# Mutating a nanobody against a phage transcription protein

The target was the late promoter transcription accessory protein from Caudoviricetes, possibly just one domain of it.

Target sequence: MNNLNPFKSQNIIETDEMKGLFKELQELTTRICLQYVEDCGTTVSIDSIHRNIQASIDYDITVFKICANSALLNQPNTNLPPEERIVIAAHTAYNEIVDNGKA

Starting nanobody, numbered sequentially along the chain: QVQLQESGGGLVQAGGSLRLSCAGSGRTLSFYRMAWFRQAPGKEREFVSSINMETGSTVYRDSVKGRFTIARDNAANAVYLQMNSLKPEDTAVYYCAAAEKGNRFSYWGQGTQVTVSS

Predicted complex (target, then binder):
Amino acid sequence: MNNLNPFKSQNIIETDEMKGLFKELQELTTRICLQYVEDCGTTVSIDSIHRNIQASIDYDITVFKICANSALLNQPNTNLPPEERIVIAAHTAYNEIVDNGKA
Amino acid sequence: QVQLQESGGGLVQAGGSLRLSCAGSGRTLSFYRMAWFRQAPGKEREFVSSINMETGSTVYRDSVKGRFTIARDNAANAVYLQMNSLKPEDTAVYYCAAAEKGNRFSYWGQGTQVTVSS
């Protein structure tokens, strides 16, 4: 079926813009995790830091997919091609994570 | 130092139920978000469910939605995961995690084993 919603499957979104948004999300999450370690000034092990980053990225990607699916389903009437609608939904989800603290 | 402690894991037959508990101990951090992750042998740790401790808003991974329910107890600084209709693929070590506002998951428990036999 060519109508499969990319945000509801475990499939990786493959467009260059999607890959860019995932990279930006991963970098933001990594920076937040590392800043927290510096702020606490504690003896946090390297393994703990990597675990926190990996889990937080998985959570942020999961929330991203949920928000993007909601954004896609709630788009106003538009005649835009499906791939452009998917990109718009993805940007909406990214901004919700960054601006509204959904992650 | 804040520590998270999970309990409630065990062995259960497919179709059965378990209730996991996680509570924070130590000093008075108010967690903004608490969550459950799980890790099966040979797989990466994956998100299962979270709850916003201020609003009660919940998130579930698709594969558990409708079967698992996360609930909070703010007075106890605790969360619970009710797991129903368990399947062998739910077998994993389940970890409790918590995040302060503006941050990501930085507090973790040691994990509790859940084993679902067919």

All structures and outcomes here are computed predictions, and none has been confirmed by experiment.

(1) The first variant made Gly102Tyr/Arg104Tyr in CDR3 of the starting nanobody, the initial template. Gly102 grazed the target's Ile32, while Arg104 lay against target residues Thr29, Ile32, Cys33 and Ser56 and formed a salt bridge with Asp60. Against the template, the pair was predicted to lose heavily on binding. No reliable pose emerged. Losing the salt bridge and crowding the loop were both plausible causes.

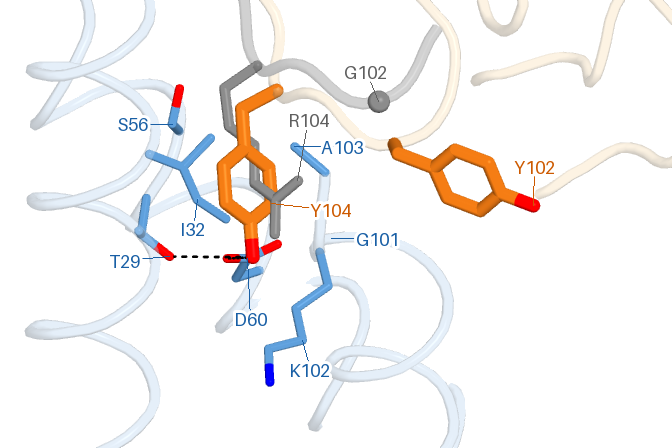
Gly102Tyr/Arg104Tyr near target Thr29, Ile32, Ser56 and Asp60, with old side chains in gray, new ones in orange and target residues in blue. These views use one predicted model apiece and draw its polar contacts as dashes; the text counts only contacts that most of the models share.

(2) Ser106Asp/Tyr107Asn changed two neighbors of the target's Tyr36: Ser106 rested on it and Tyr107 hydrogen-bonded to it. In the model, these CDR3 mutations disfavored binding, and the template stayed. The new contacts were uncertain, though a charged aspartate may have been costly to bury beside an aromatic ring.

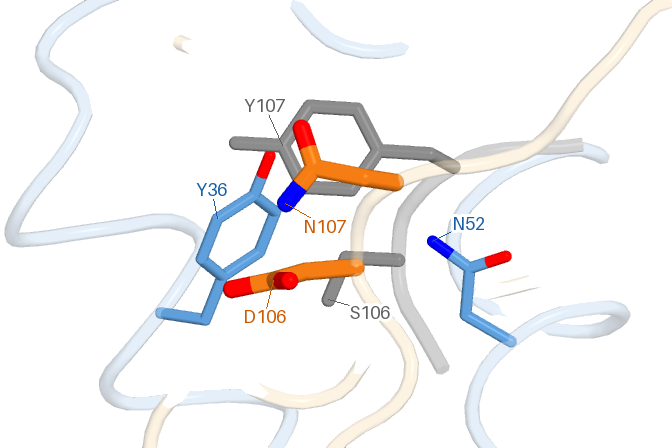
Ser106Asp/Tyr107Asn beside target Tyr36 and Asn52.

(3) Ser50Arg/Asn103Tyr enlarged a CDR2 serine that brushed the target's Tyr59 and a CDR3 asparagine that leaned on its Tyr36. The combination was predicted to be a large setback. The nanobody could not be placed with confidence, perhaps because one or both larger side chains lacked room.

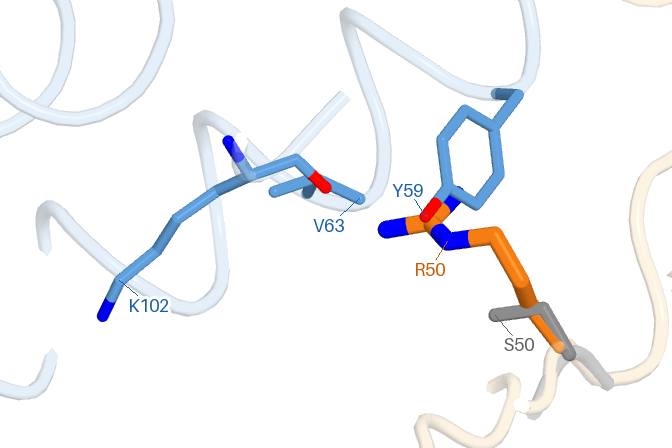
Ser50Arg, overlaid on the template's pose, with target Tyr59, Val63 and Lys102.

(4) Arg33Phe/Ser106Leu made two polar positions hydrophobic. Arg33, in CDR1, lay against the target's Tyr59 and hydrogen-bonded both to it and to the backbone of target Gly101, while Ser106 touched target Tyr36. The variant showed a steep loss of predicted affinity, with no dependable pose. Phenylalanine cannot make arginine's side-chain hydrogen bonds, which may have mattered, but the leucine could have contributed too.

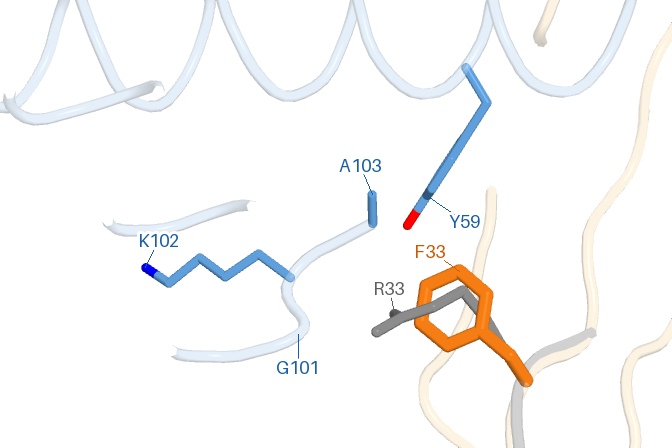
Arg33Phe, overlaid on the template's pose, with target Tyr59, Gly101, Lys102 and Ala103.

(5) Val59Met/Arg104Trp replaced a CDR2 valine that skimmed the target's Val63 and Ile66, along with the arginine paired with target Asp60. Per the model, this probably impaired recognition of the target severely, and the binding geometry was unresolved. Tryptophan offers plenty of packing surface but no positive charge, so it may have left Asp60 without a partner. The methionine's effect could not be separated out.

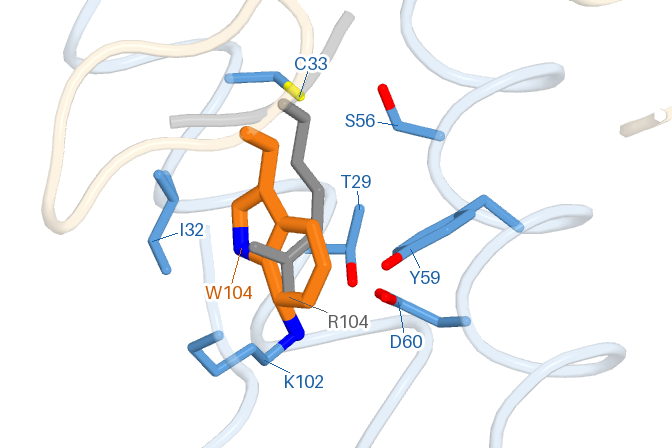
Arg104Trp among target Thr29, Ile32, Cys33, Ser56 and Asp60.

(6) Arg104Asn/Ser106Tyr shortened the side chain that reached the target's Asp60 and enlarged the one on its Tyr36. Compared with the template, the computed outcome was strongly negative for binding. There was no trustworthy pose to inspect, but asparagine has neither arginine's reach nor its charge, again suggesting a need for the salt bridge.

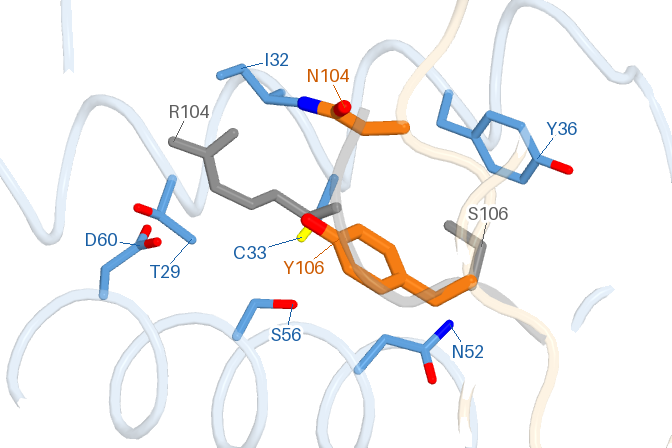
Arg104Asn/Ser106Tyr, overlaid on the template's pose, with target Ile32, Cys33, Tyr36, Ser56 and Asp60.

(7) Phe31Asp put a small acidic residue in place of a CDR1 aromatic that had no lasting contact with the target. It was predicted to beat the template on binding and was carried forward. Asp31 made no steady contact either, so the contacts did not explain the gain. An effect on loop shape or overall charge was possible.

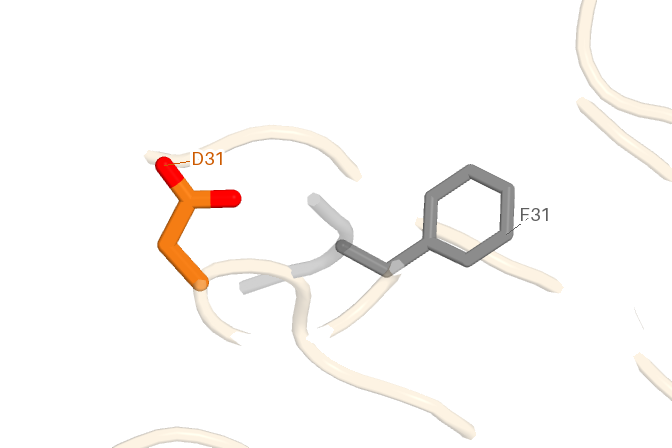
Phe31Asp, with the earlier binder overlaid on the variant's pose and no target residue near enough to draw.

(8) Val59Gln/Arg104Asn placed amides at the light contact with target Val63 and Ile66 and at the salt bridge to target Asp60. Within the binding region, these mutations strongly disfavored modelled binding and gave no convincing pose. Arg104Asn had now fared badly with two different partners, making it the likelier culprit, although it was never tried alone.

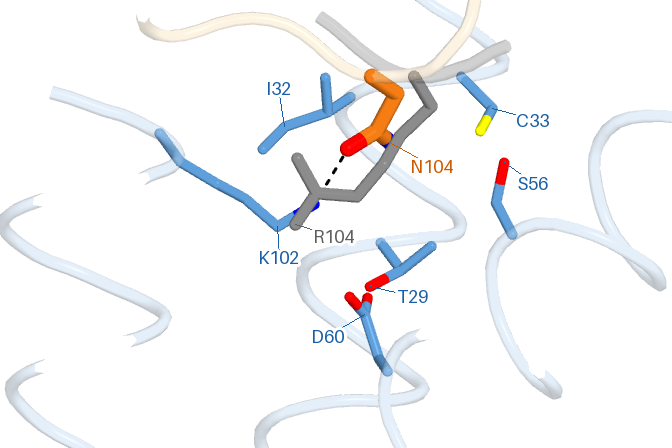
Arg104Asn with target Thr29, Ile32, Cys33, Ser56 and Asp60.

(9) Gly102Ala/Ser106Glu altered the glycine near the target's Ile32 and the serine on its Tyr36. The prediction was a major setback. Ala102 now grazed target Asn100 and Gly101, and Glu106 still met Tyr36. The binder's Asn103 left Tyr36 and gained a backbone hydrogen bond to target Ser56, while Arg104 lost its packing against Ser56 and Asp60. CDR3 seemed to have shifted, whether from the loss of glycine's flexibility or from the added charge.

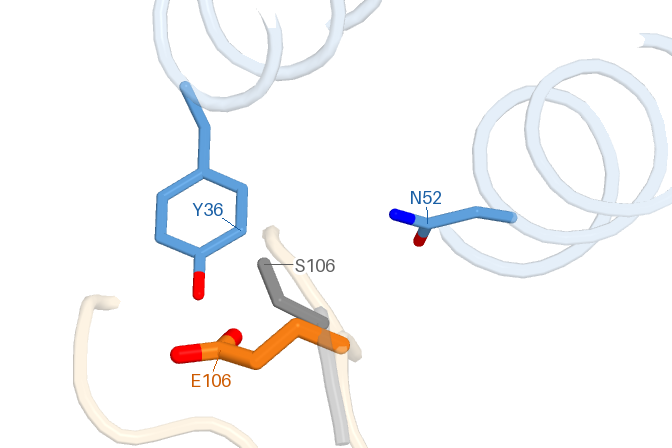
Ser106Glu beside target Tyr36 and Asn52.

(10) Gly102Ser/Phe105Gly changed the same glycine and removed the CDR3 ring that rested on the target's Tyr59. Predicted affinity fell sharply for this variant, and its placement was uncertain. Deleting the ring probably sacrificed aromatic packing, and moving the glycine along the loop may also have changed its preferred shape.

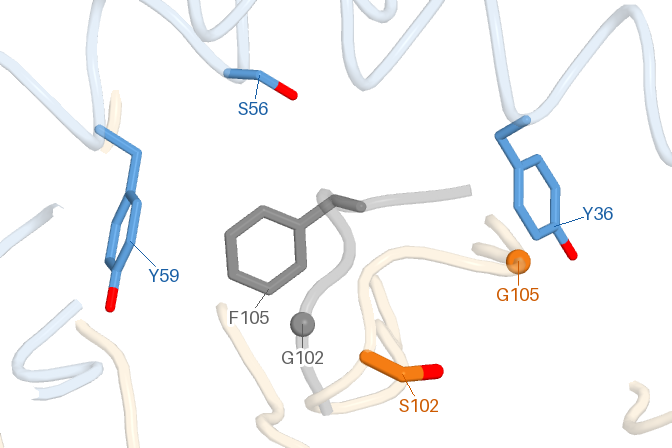
Gly102Ser/Phe105Gly, overlaid on the template's pose, with target Tyr36, Ser56 and Tyr59.

(11) Ser57Asn/Ser106His combined a CDR2 position lacking steady target contact with the serine on the target's Tyr36. Per the model, the pair probably enhanced recognition, and it became the template. Asn57 made no lasting contact, but His106 touched target Cys33 as well as Tyr36. A compact, polar, mostly neutral ring may suit that spot, though the gain belonged to the two mutations together.

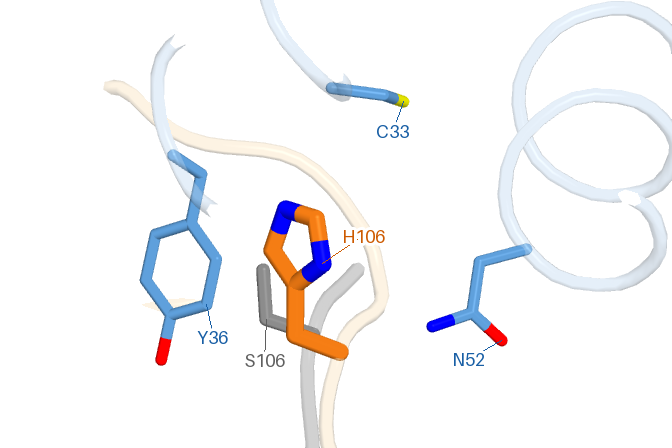
Ser106His with target Cys33, Tyr36 and Asn52.

(12) Met53Trp/Thr55Gly changed two CDR2 residues, neither in consistent contact with the target. Relative to the template, the computed outcome was positive for binding, and both mutations were kept. The new residues formed no steady contacts either, leaving the gain unexplained. Glycine can ease a tight turn, so an indirect effect through the loop was conceivable.

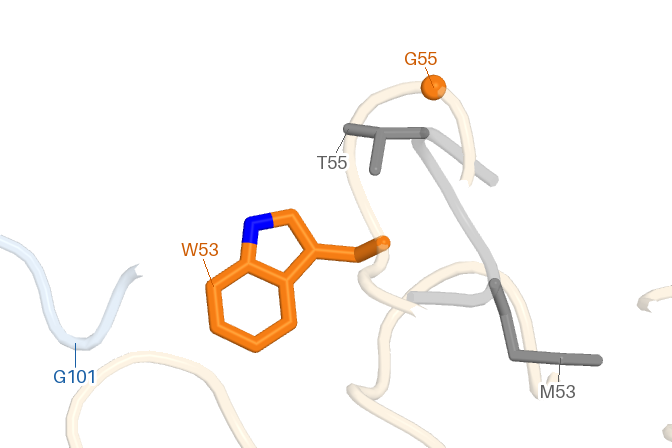
Met53Trp/Thr55Gly with target Gly101.

(13) Arg33Phe/Asn103Pro replaced the arginine that packed against and hydrogen-bonded to the target's Tyr59, plus the asparagine on its Tyr36. Against the template, it was predicted to lose by a wide margin. No reliable complex emerged. The missing arginine hydrogen bond was again a suspect, as was proline's restriction of the CDR3 backbone.

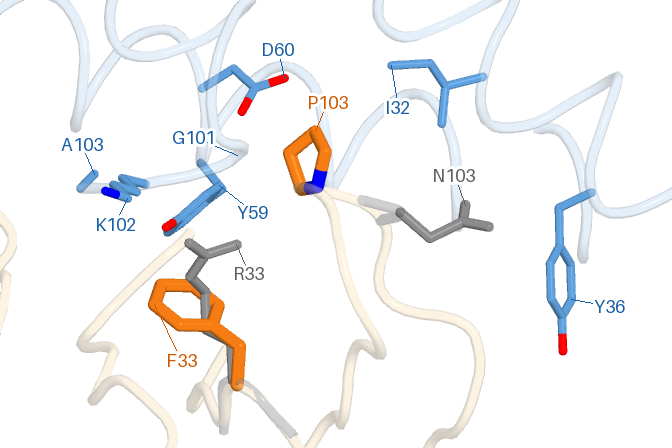
Arg33Phe/Asn103Pro, overlaid on the template's pose, with target Ile32, Tyr36, Tyr59 and Gly101.

(14) Ser50Glu lengthened the CDR2 serine that only just reached the target's Tyr59. This single mutation disfavored binding in the model and was dropped. Glu50 did pack against Tyr59 and hydrogen-bond to it, and the binder's Phe37 met that ring too. However, the binder lost packing from Arg33 to target Tyr59, from Phe47 to target Asp58 and from Val59 to target Val63. The new contacts apparently failed to repay the disturbance around them.

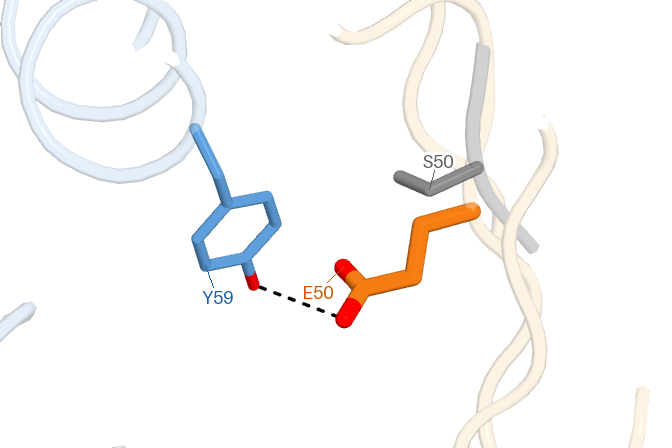
Ser50Glu beside target Tyr59.

(15) Arg33Met changed only the CDR1 arginine, with its packing and hydrogen bond to the target's Tyr59. It was predicted to be a setback. Met33 kept the packing but not the hydrogen bond, and the binder's Phe105 lost a backbone hydrogen bond to target Ser56. This suggested that a long, flexible side chain was not enough without arginine's charged, hydrogen-bonding tip.

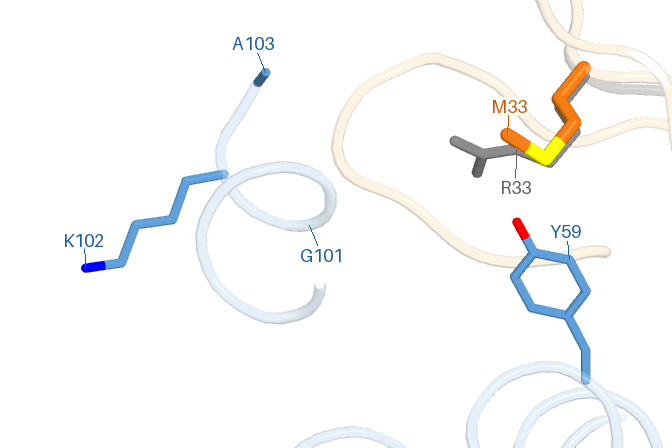
Arg33Met with target Tyr59, Gly101, Lys102 and Ala103.

(16) Tyr107Trp enlarged the CDR3 aromatic that hydrogen-bonded to the target's Tyr36. The variant's predicted affinity was about level with the template's, so it was not adopted. Trp107 also hydrogen-bonded to Tyr36, and the binder's Glu100 gained packing and a hydrogen bond there. One bonding ring seemed to stand in for another, with no evident benefit from the added contacts.

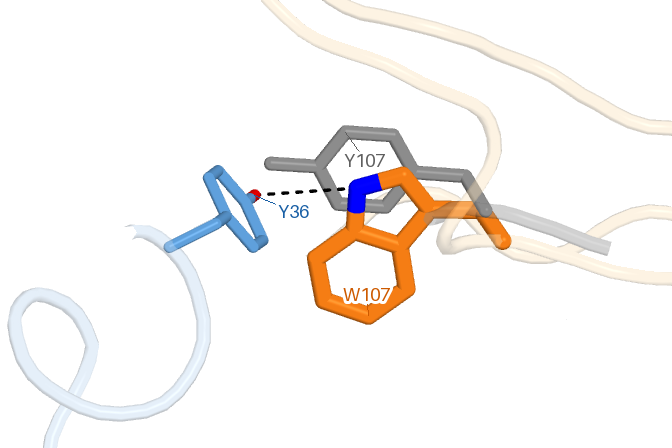
Tyr107Trp beside target Tyr36.

(17) Asn103Glu/Tyr107Thr changed both the asparagine resting on the target's Tyr36 and the tyrosine hydrogen-bonded to it. Per the model, the pair probably improved recognition, and it was retained. Glu103 still lay against Tyr36, Thr107 had no steady target contact, and the binder's Arg33 gained packing against target Ala103. The hydrogen bond from position 107 thus appeared dispensable here, although neither mutation could be credited alone.

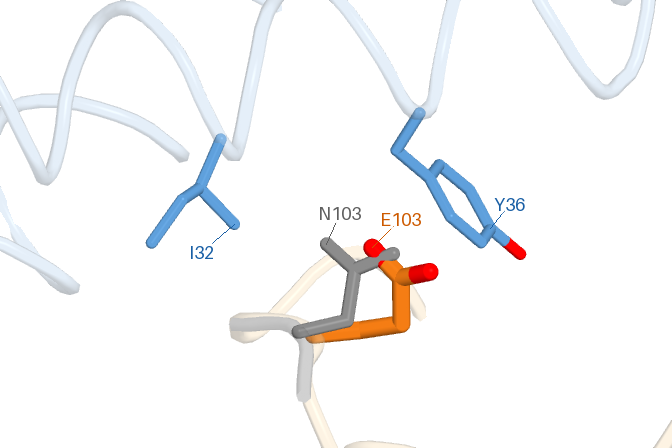
Asn103Glu with target Ile32 and Tyr36.

That last variant was the best overall, with a confidently modelled interface and far better predicted binding than the start. It carried Phe31Asp/Met53Trp/Thr55Gly/Ser57Asn/Asn103Glu/Ser106His/Tyr107Thr.

Final sequence: QVQLQESGGGLVQAGGSLRLSCAGSGRTLSDYRMAWFRQAPGKEREFVSSINWEGGNTVYRDSVKGRFTIARDNAANAVYLQMNSLKPEDTAVYYCAAAEKGERFHTWGQGTQVTVSS

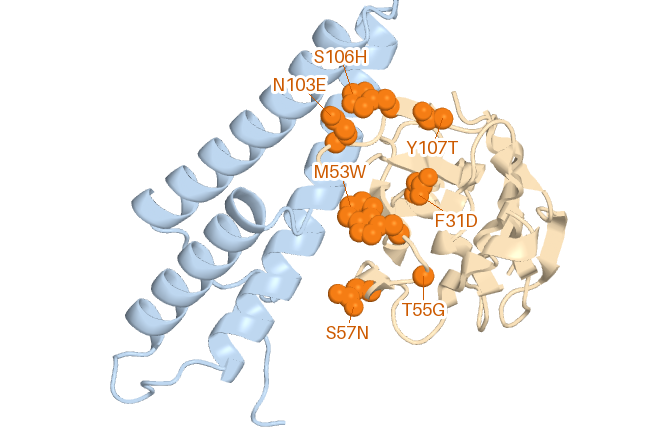
The final complex, with the target in pale blue, the nanobody in pale orange and side chains that differ from the start as orange spheres.

For this target, the predictions favored a binder that kept two arginines. Arg104 supplied a long, positive side chain that lay along target Ile32, Cys33 and Ser56 and paired with Asp60. Arg33 offered both packing and a hydrogen bond to target Tyr59, which the binder's aromatic Phe105 also covered. Around target Tyr36, the preferred combination included glutamate at 103 and histidine at 106, with no need for a ring at 107.

The nanobody's framework also carried part of the modelled interface, though it was never varied. Phe37 and Trp108 covered target Ala55, Phe47 met target Asp58, Tyr59 and Thr62, Glu44 hydrogen-bonded to target Gln54, and Arg61 formed a salt bridge with target Asp58.

The clearest things to avoid were methionine at 33 and glutamate at 50, each of which lowered predicted binding alone. Replacing Gly102, Arg104 or Phe105, or putting an acid at 106, also fared poorly, though always alongside another mutation. Overall, the predictions favored preserving the arginines and the aromatic contact with target Tyr59, keeping binder positions 50 and 102 small, and seeking gains around target Tyr36 and at CDR1 and CDR2 positions outside the direct contacts.